The binder covers a patch of a bacterial STAS domain-containing protein where a helix, a neighbouring strand and nearby loops present nonpolar side chains bordered by charged ones. The binder is a helical minibinder of 90 residues.

Target sequence: MFEVEALVAKNRLVVRLWGDLTADEARRVGDAAVAAIDRLRPRFDLLSDLKGVTSLCSESTVQMRRIMEAAKARGFRRVVRVVGRSAEAALVFERTSREMGYDAYLAFSLEEAERLLDVGAP

Starting binder: MSIYDRLAERLLNAGEEIAEEVGGKIDENFDDVVHILVNGLRGYVSNPELFIEMAEGLASLKDPEYADLYARVIETLEEALEELEEALAQ

Predicted starting complex, target first:
Amino acid sequence: MFEVEALVAKNRLVVRLWGDLTADEARRVGDAAVAAIDRLRPRFDLLSDLKGVTSLCSESTVQMRRIMEAAKARGFRRVVRVVGRSAEAALVFERTSREMGYDAYLAFSLEEAERLLDVGAP
Amino acid sequence: MSIYDRLAERLLNAGEEIAEEVGGKIDENFDDVVHILVNGLRGYVSNPELFIEMAEGLASLKDPEYADLYARVIETLEEALEELEEALAQ
Repeated sequence: MFEVEALVAKNRLVVRLWGDLTADEARRVGDAAVAAIDRLRPRFDLLSDLKGVTSLCSESTVQMRRIMEAAKARGFRRVVRVVGRSAEAALVFERTSREMGYDAYLAFSLEEAERLLDVGAP
Repeated sequence: MSIYDRLAERLLNAGEEIAEEVGGKIDENFDDVVHILVNGLRGYVSNPELFIEMAEGLASLKDPEYADLYARVIETLEEALEELEEALAQ
């Protein structure tokens, strides 16, 4: 299951994933996120809420790379990733971000992630 | 430099030191685990139990052959968190 939203007023992309993410869902997340990035301004923030993820597939990393390529082209400021109890899911996303050469802050609730992004916001 | 930046640097340096001491004989996840912990330091204060649970889970995902390396990382983390708690109590 997923939800993708462009918060234009905050210049923020919000991606929420939960449950078992299928390859088809991963592709739809990629499509929605890339489209949402076009609605945002340069130096936008990315908030990934992954707290509810129970399983991922290889297509998830393919689509994460696709999204982050688009984000780099647009110009992003900060990435915050909300993680839950799944150490394995956290590892998959961390490895992908390191391979692509960017860091993401980790948060343990959506509220905390929002506070981290609100710091230093224009 | 914030307390978080200083402790992050300490964790990163410890990871590099451990890897150098063993001549690069680390498992494929070691660097990623160190970076996850570094990137989560700011979240510790708001949910210490979940941060610690995640850290222990990451340390348990590896091959038992590398358990000593991860134990050293966790020890450094615990020392950093104790210092963080002291700084915030002032």

Every structure and outcome here comes from computation, and none from an assay.

At the start, the binder's helix 2 lies against target Leu91, Glu94, Arg95, Arg98 and Leu106, while helix 3 covers target Arg85, Ala87 and Phe108. Each round makes replacements in the best design so far, called the reference. Residues not marked as the target's belong to the binder.

## Round 1

Q: Is L50Q/Y70F predicted to improve on the starting reference?

A: No, it is a step backward. Leu50 rests against target Gly84, Arg85 and Phe108, while Tyr70 has no stable contact. The variant cannot be placed confidently, but polar glutamine may suit the target's phenyl ring poorly.

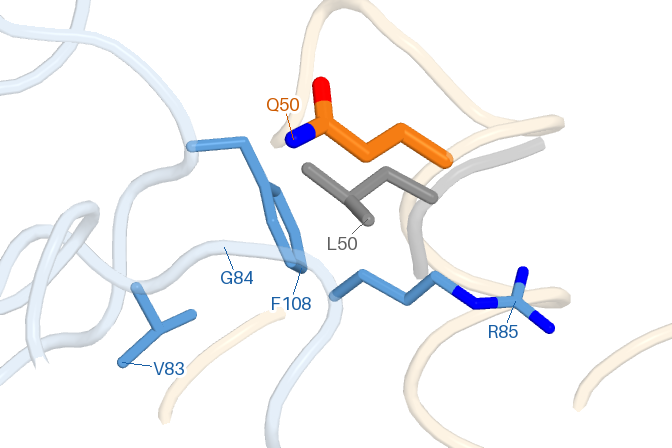
L50Q beside target Gly84, Arg85 and Phe108, with the old side chain gray, the new one orange and target residues blue. Each close-up shows one of several predicted models, with close polar atoms joined by dashes; the text follows the consensus of the predictions, so the two can differ.

## Round 2

Q: Is G40A/M54F modelled as affinity-enhancing, affinity-reducing or affinity-neutral?

A: Affinity-neutral, so the reference stays. Ala40 reaches target Phe108, and Phe54 extends methionine's contact with that ring to target Val83, Ala87, Ala90 and Leu106. Leu50 and Leu61 lose contacts, however, perhaps offsetting the gain.

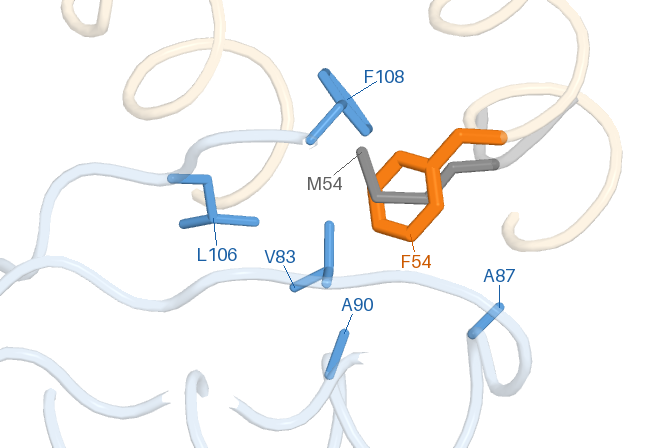
M54F among target Val83, Ala87, Ala90, Leu106 and Phe108.

## Round 3

Q: Is predicted binding worse or better with D32N/G40K?

A: Far worse, with no reliable bound arrangement. Asp32 forms salt bridges with target Arg95 and Arg98, which neutral asparagine cannot reproduce. Lysine also brings bulk and charge where Gly40 grazes target Leu106 and Phe108. Either could be responsible.

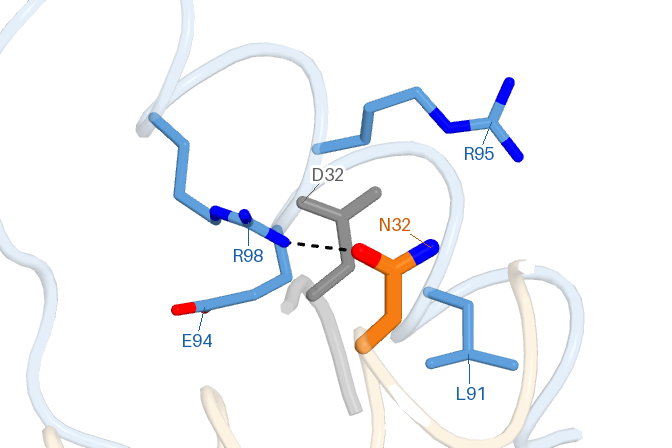
D32N near target Leu91, Arg95 and Arg98.

## Round 4

Q: Should we expect R42M/F51P to improve on the reference?

A: No, it is a large step backward, and its placement is uncertain. Arg42 only brushes the target, but Phe51 leans on target Phe108. Proline removes that aromatic side chain and, lacking a backbone amide hydrogen, may disturb helix 3.

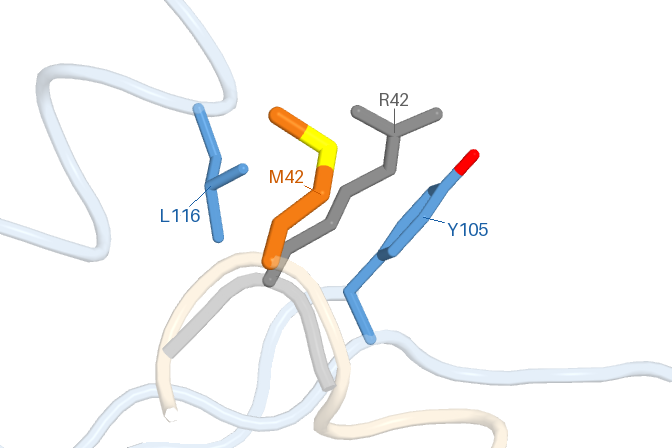
R42M beside target Tyr105 and Leu116.

## Round 5

Q: Does E28R/D32K enhance, reduce or preserve computed affinity?

A: It reduces it greatly, and no convincing complex emerges. Glu28 lies near target Arg95, and Asp32 pairs with target Arg95 and Arg98. Making both positions positive probably turns attraction into repulsion.

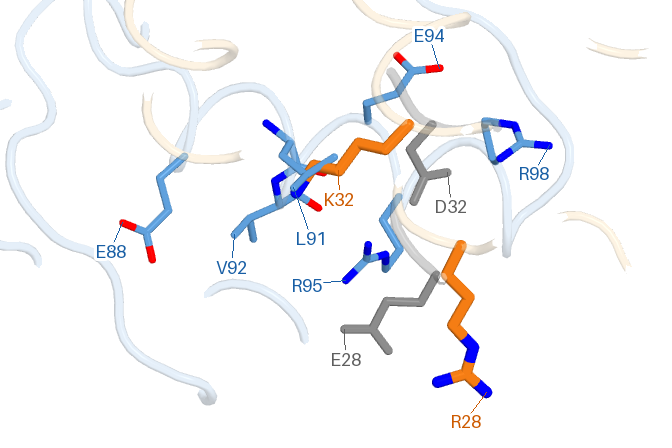
E28R/D32K laid onto the earlier design's pose, near target Leu91, Arg95 and Arg98.

## Round 6

Q: Is modelled binding worse or better with D31N/V33T?

A: Worse, with no dependable placement. In helix 2, Asp31 only skims target Arg98, as Val33 does target Leu91. These slight contacts explain little, though losing negative charge or nonpolar surface might matter.

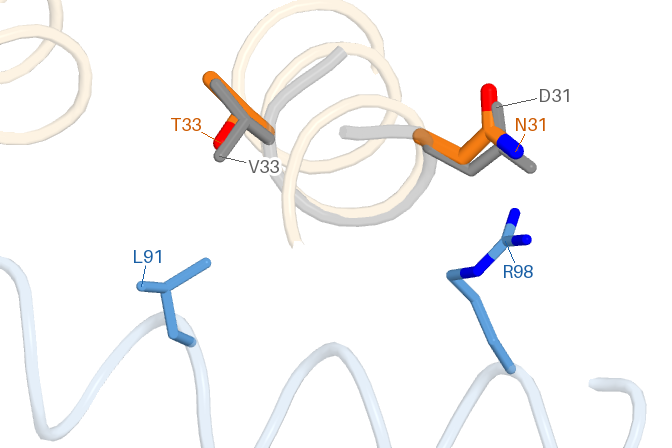
D31N/V33T near target Leu91 and Arg98.

## Round 7

Q: Is N39L/N47L a predicted improvement on the reference?

A: No, a major setback that leaves the complex uncertain. Asn39 hydrogen-bonds to target Glu94 and pairs backbone to backbone with target Leu106, whereas Asn47 hardly meets the target. Leucine's side chain cannot hydrogen-bond, making position 39 the likelier cause.

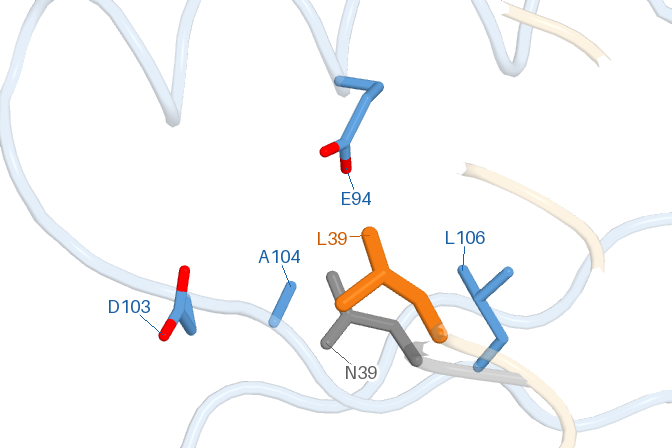
N39L beside target Glu94, Ala104 and Leu106.

## Round 8

Q: How would you classify the computed effect of L50A/F51L on affinity?

A: Affinity-enhancing, and this becomes the reference. Both smaller helix 3 residues still touch target Phe108, although position 50 releases target Gly84 and Arg85. Elsewhere, Arg42 gains a salt bridge to target Asp103, and Tyr44 engages target Arg115 and Leu116. Less bulk may let the binder settle differently, but neither replacement can claim sole credit.

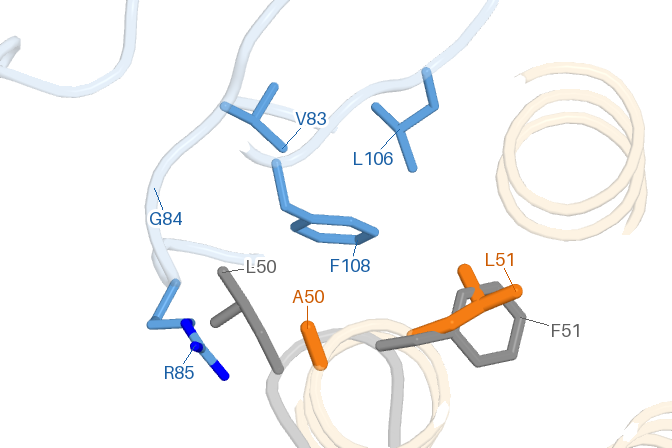
L50A/F51L near target Gly84, Arg85 and Phe108.

## Round 9

Q: Is binding expected to be worse or better with N29I/I36L?

A: Worse. Ile29 keeps the contact with target Leu91 but loses asparagine's hydrogen bond to target Arg95. Leu36 retains isoleucine's partners and adds target Leu106, while Met54 and Leu61 shed contacts. The missing bond or altered packing may outweigh a new salt bridge from Glu28 to target Arg95.

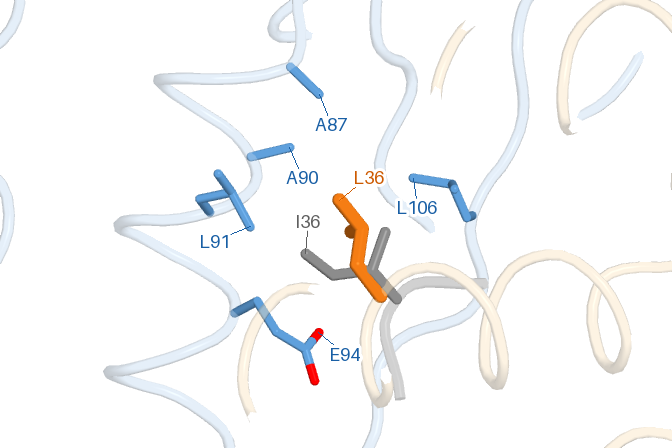
I36L among target Ala90, Leu91, Glu94 and Leu106.

## Round 10

Q: Do the predictions put R42K/L58I ahead of the reference?

A: No, far behind. Lys42 stays against target Tyr105 but loses the salt bridge to target Asp103, perhaps for want of arginine's reach. Ile58 touches target Ala87 as leucine does, yet Leu61 loses that contact. Isoleucine's branching near the backbone may suit helix 3 less well.

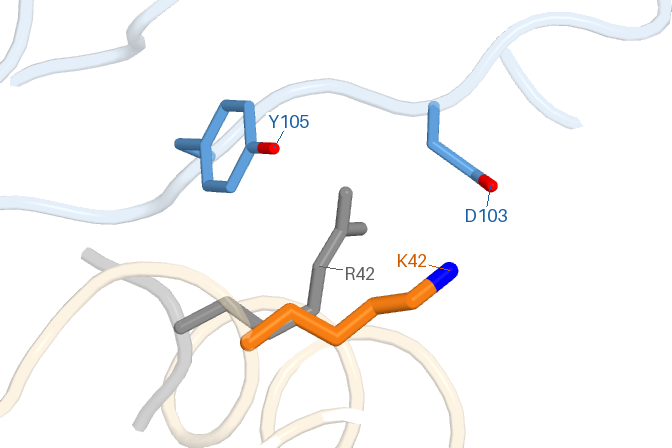
R42K beside target Asp103 and Tyr105.

## Round 11

Q: Is R42L/L51F predicted to raise affinity, lower it or leave it alone?

A: To lower it. Leu42 trades the salt bridge with target Asp103 for nonpolar contacts with target Leu116 and Pro122. Phe51, like leucine, meets target Phe108, and Tyr44 loses its round 8 gains. The pair appears to undo part of that rearrangement.

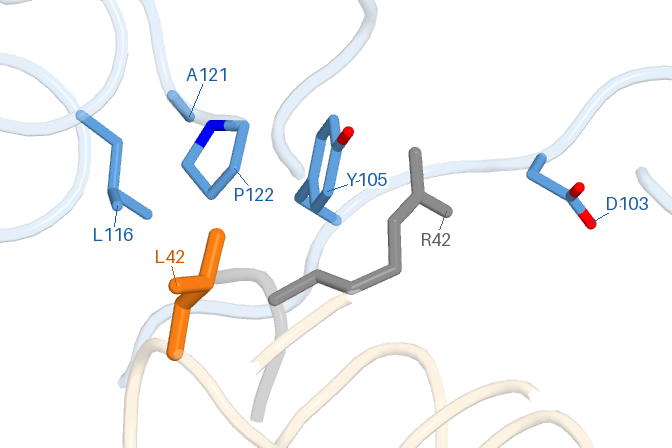
R42L near target Asp103, Tyr105, Leu116 and Pro122.

## Round 12

Q: Does G40A/Y44R make computed binding worse or better?

A: Worse. Loop residue Tyr44 contacts target Arg115, Leu116 and Val119, whereas Arg44 finds no lasting partner. Ala40 presses closer to target Leu106 than glycine, and Met54 leaves target Ala87 and Ala90. Crowding at position 40 or positive charge near target Arg115 could contribute.

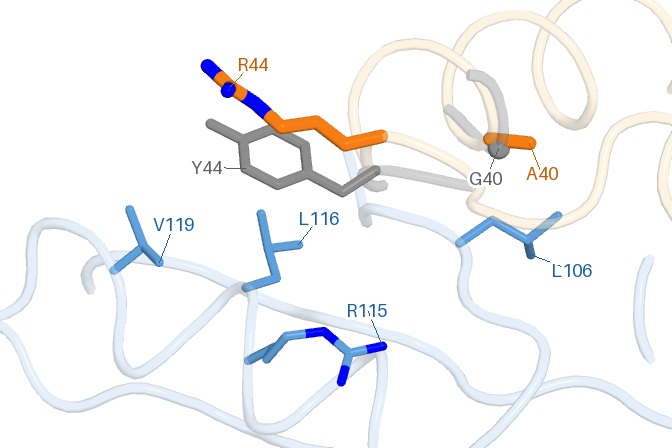
G40A/Y44R near target Leu106, Arg115, Leu116 and Val119.

## Round 13

Q: Is I36V/A50L predicted to improve on the reference?

A: Yes, and both replacements carry forward. Val36 keeps target Ala90 and Glu94 but gives up target Leu91, which Leu58 now reaches. The restored Leu50, like alanine, touches target Phe108. It may cover the ring more fully, or valine may leave helix 3 more room.

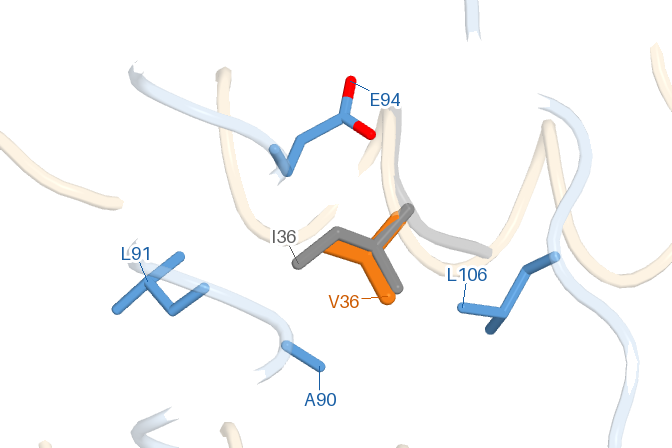
I36V among target Ala90, Leu91, Glu94 and Leu106.

## Round 14

Q: Is V45A/E53R affinity-enhancing, affinity-reducing or affinity-neutral in the predictions?

A: Strongly affinity-reducing. Glu53 forms a salt bridge with target Arg85, and Val45 grazes target Glu112. Neither new residue holds a contact. Setting one arginine beside another is the likelier problem.

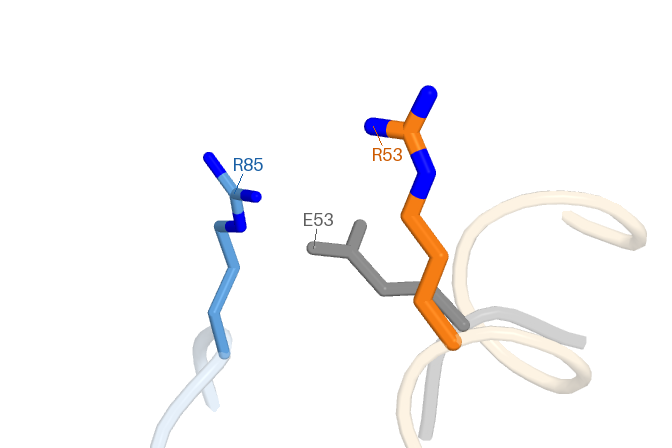
E53R beside target Arg85.

## Round 15

Q: Is predicted binding worse or better with G43S/M54F?

A: Worse. Where Gly43 hardly touches, serine meets target Tyr105 and hydrogen-bonds to the backbone of target Leu106. Phe54 adds target Val83 and Leu106 to methionine's partners. Yet Asn29, Val36 and Asn39 lose packing, suggesting that the added bulk displaces helix 2.

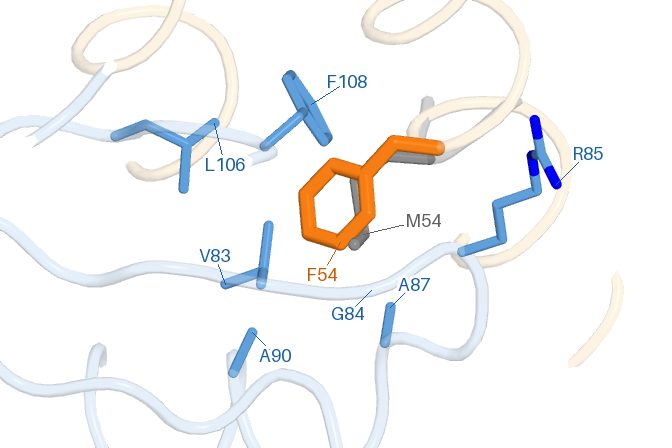
M54F near target Val83, Ala87, Ala90, Leu106 and Phe108.

## Round 16

Q: Is D31E/E53Y expected to outperform the reference?

A: No, it is a large step backward. Glu31 gains a salt bridge to target Arg98, which aspartate only skims. Tyr53 lies against target Arg85 but cannot pair with its charge. Together with round 14, this suggests that the acid at position 53 matters.

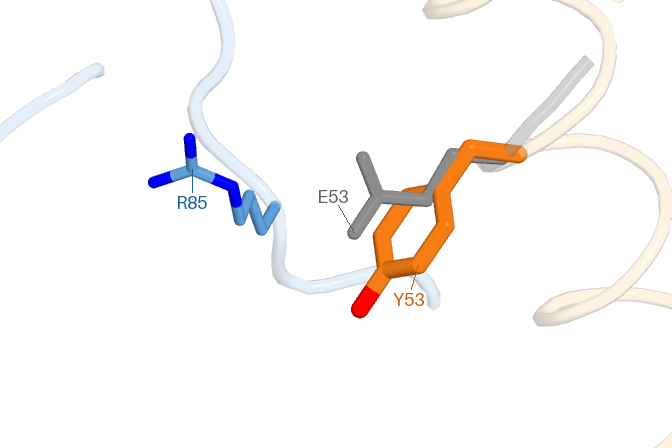
E53Y beside target Arg85.

## Round 17

Q: Does L50Y/M54T enhance, reduce or preserve modelled affinity?

A: It reduces it sharply. Tyr50 keeps leucine's contact with target Phe108. Met54 spans target Ala87, Ala90 and Phe108, but short, polar threonine scarcely reaches them, probably leaving this nonpolar patch underfilled.

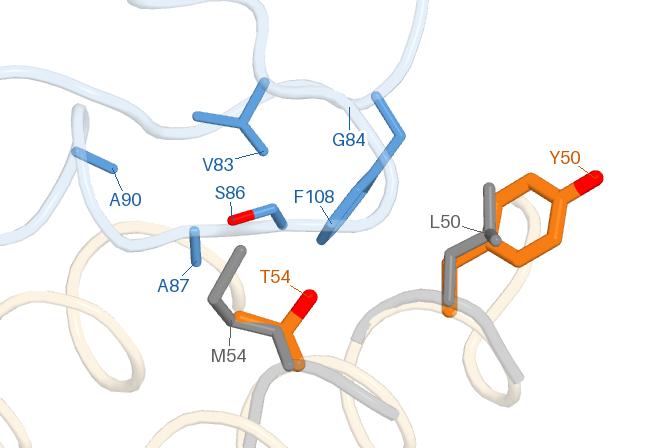
L50Y/M54T near target Ala87, Ala90 and Phe108.

## Round 18

Q: Is computed binding worse or better with Y44G/K62G?

A: Better, and the pair is kept. Gly44 gives up tyrosine's packing against target Leu116 and Val119, and Gly62 loses lysine's faint touch on target Leu91. Val45 now rests on target Phe108. The contacts do not clearly explain the gain, though glycine may let these loops turn more easily.

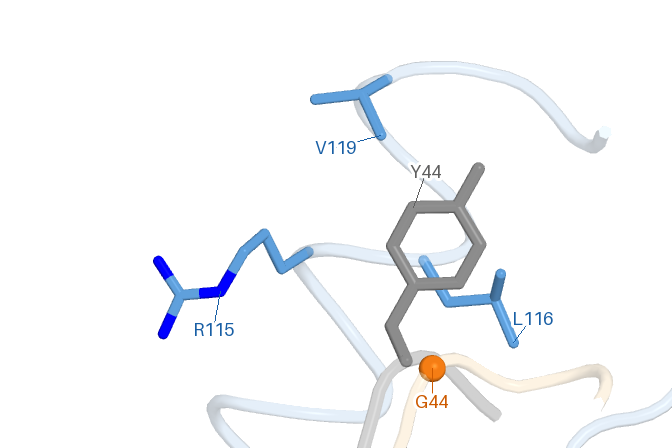
Y44G near target Arg115, Leu116 and Val119.

## What the predictions favor

The best design is the round 18 variant, which ranks far above the start in predicted binding. It carries I36V/Y44G/F51L/K62G, with position 50 back at leucine.

Final binder: MSIYDRLAERLLNAGEEIAEEVGGKIDENFDDVVHVLVNGLRGGVSNPELLIEMAEGLASLGDPEYADLYARVIETLEEALEELEEALAQ

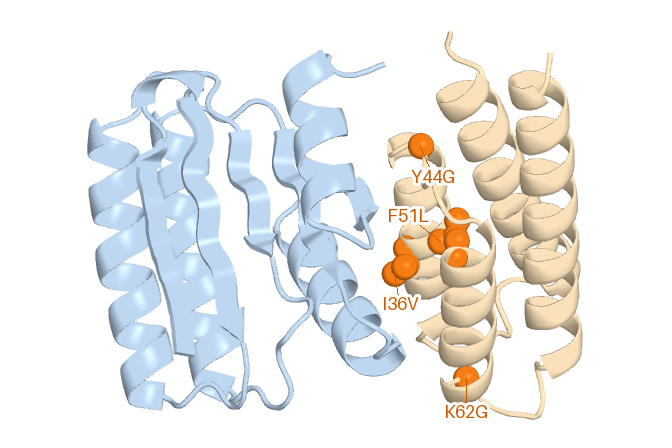
The final complex, with the target pale blue, the binder pale orange and side chains that differ from the start as orange spheres.

Because the replacements come in pairs, preferences at single positions are inferences. On helix 2, the predictions favor an acid at position 32 for target Arg95 and Arg98, and hydrogen-bonding asparagines at 29 and 39 for target Arg95 and Glu94. They also favor compact valine at 36 and arginine at 42, beside target Tyr105.

On helix 3, they favor medium-sized nonpolar side chains: Leu50, Leu51 and Met54 around target Phe108, with Leu58 and Leu61 over target Ala87. An acid at 53 complements target Arg85. In the loops, Val45 and Ser46 meet target Phe108 and Glu112, while positions 44 and 62 can do without side chains.

The predictions argue against positive charge facing the target's arginines, proline in helix 3 and a short polar residue at 54. They also give no reason to add bulk merely for extra contacts, since gains at one position often come with losses at another.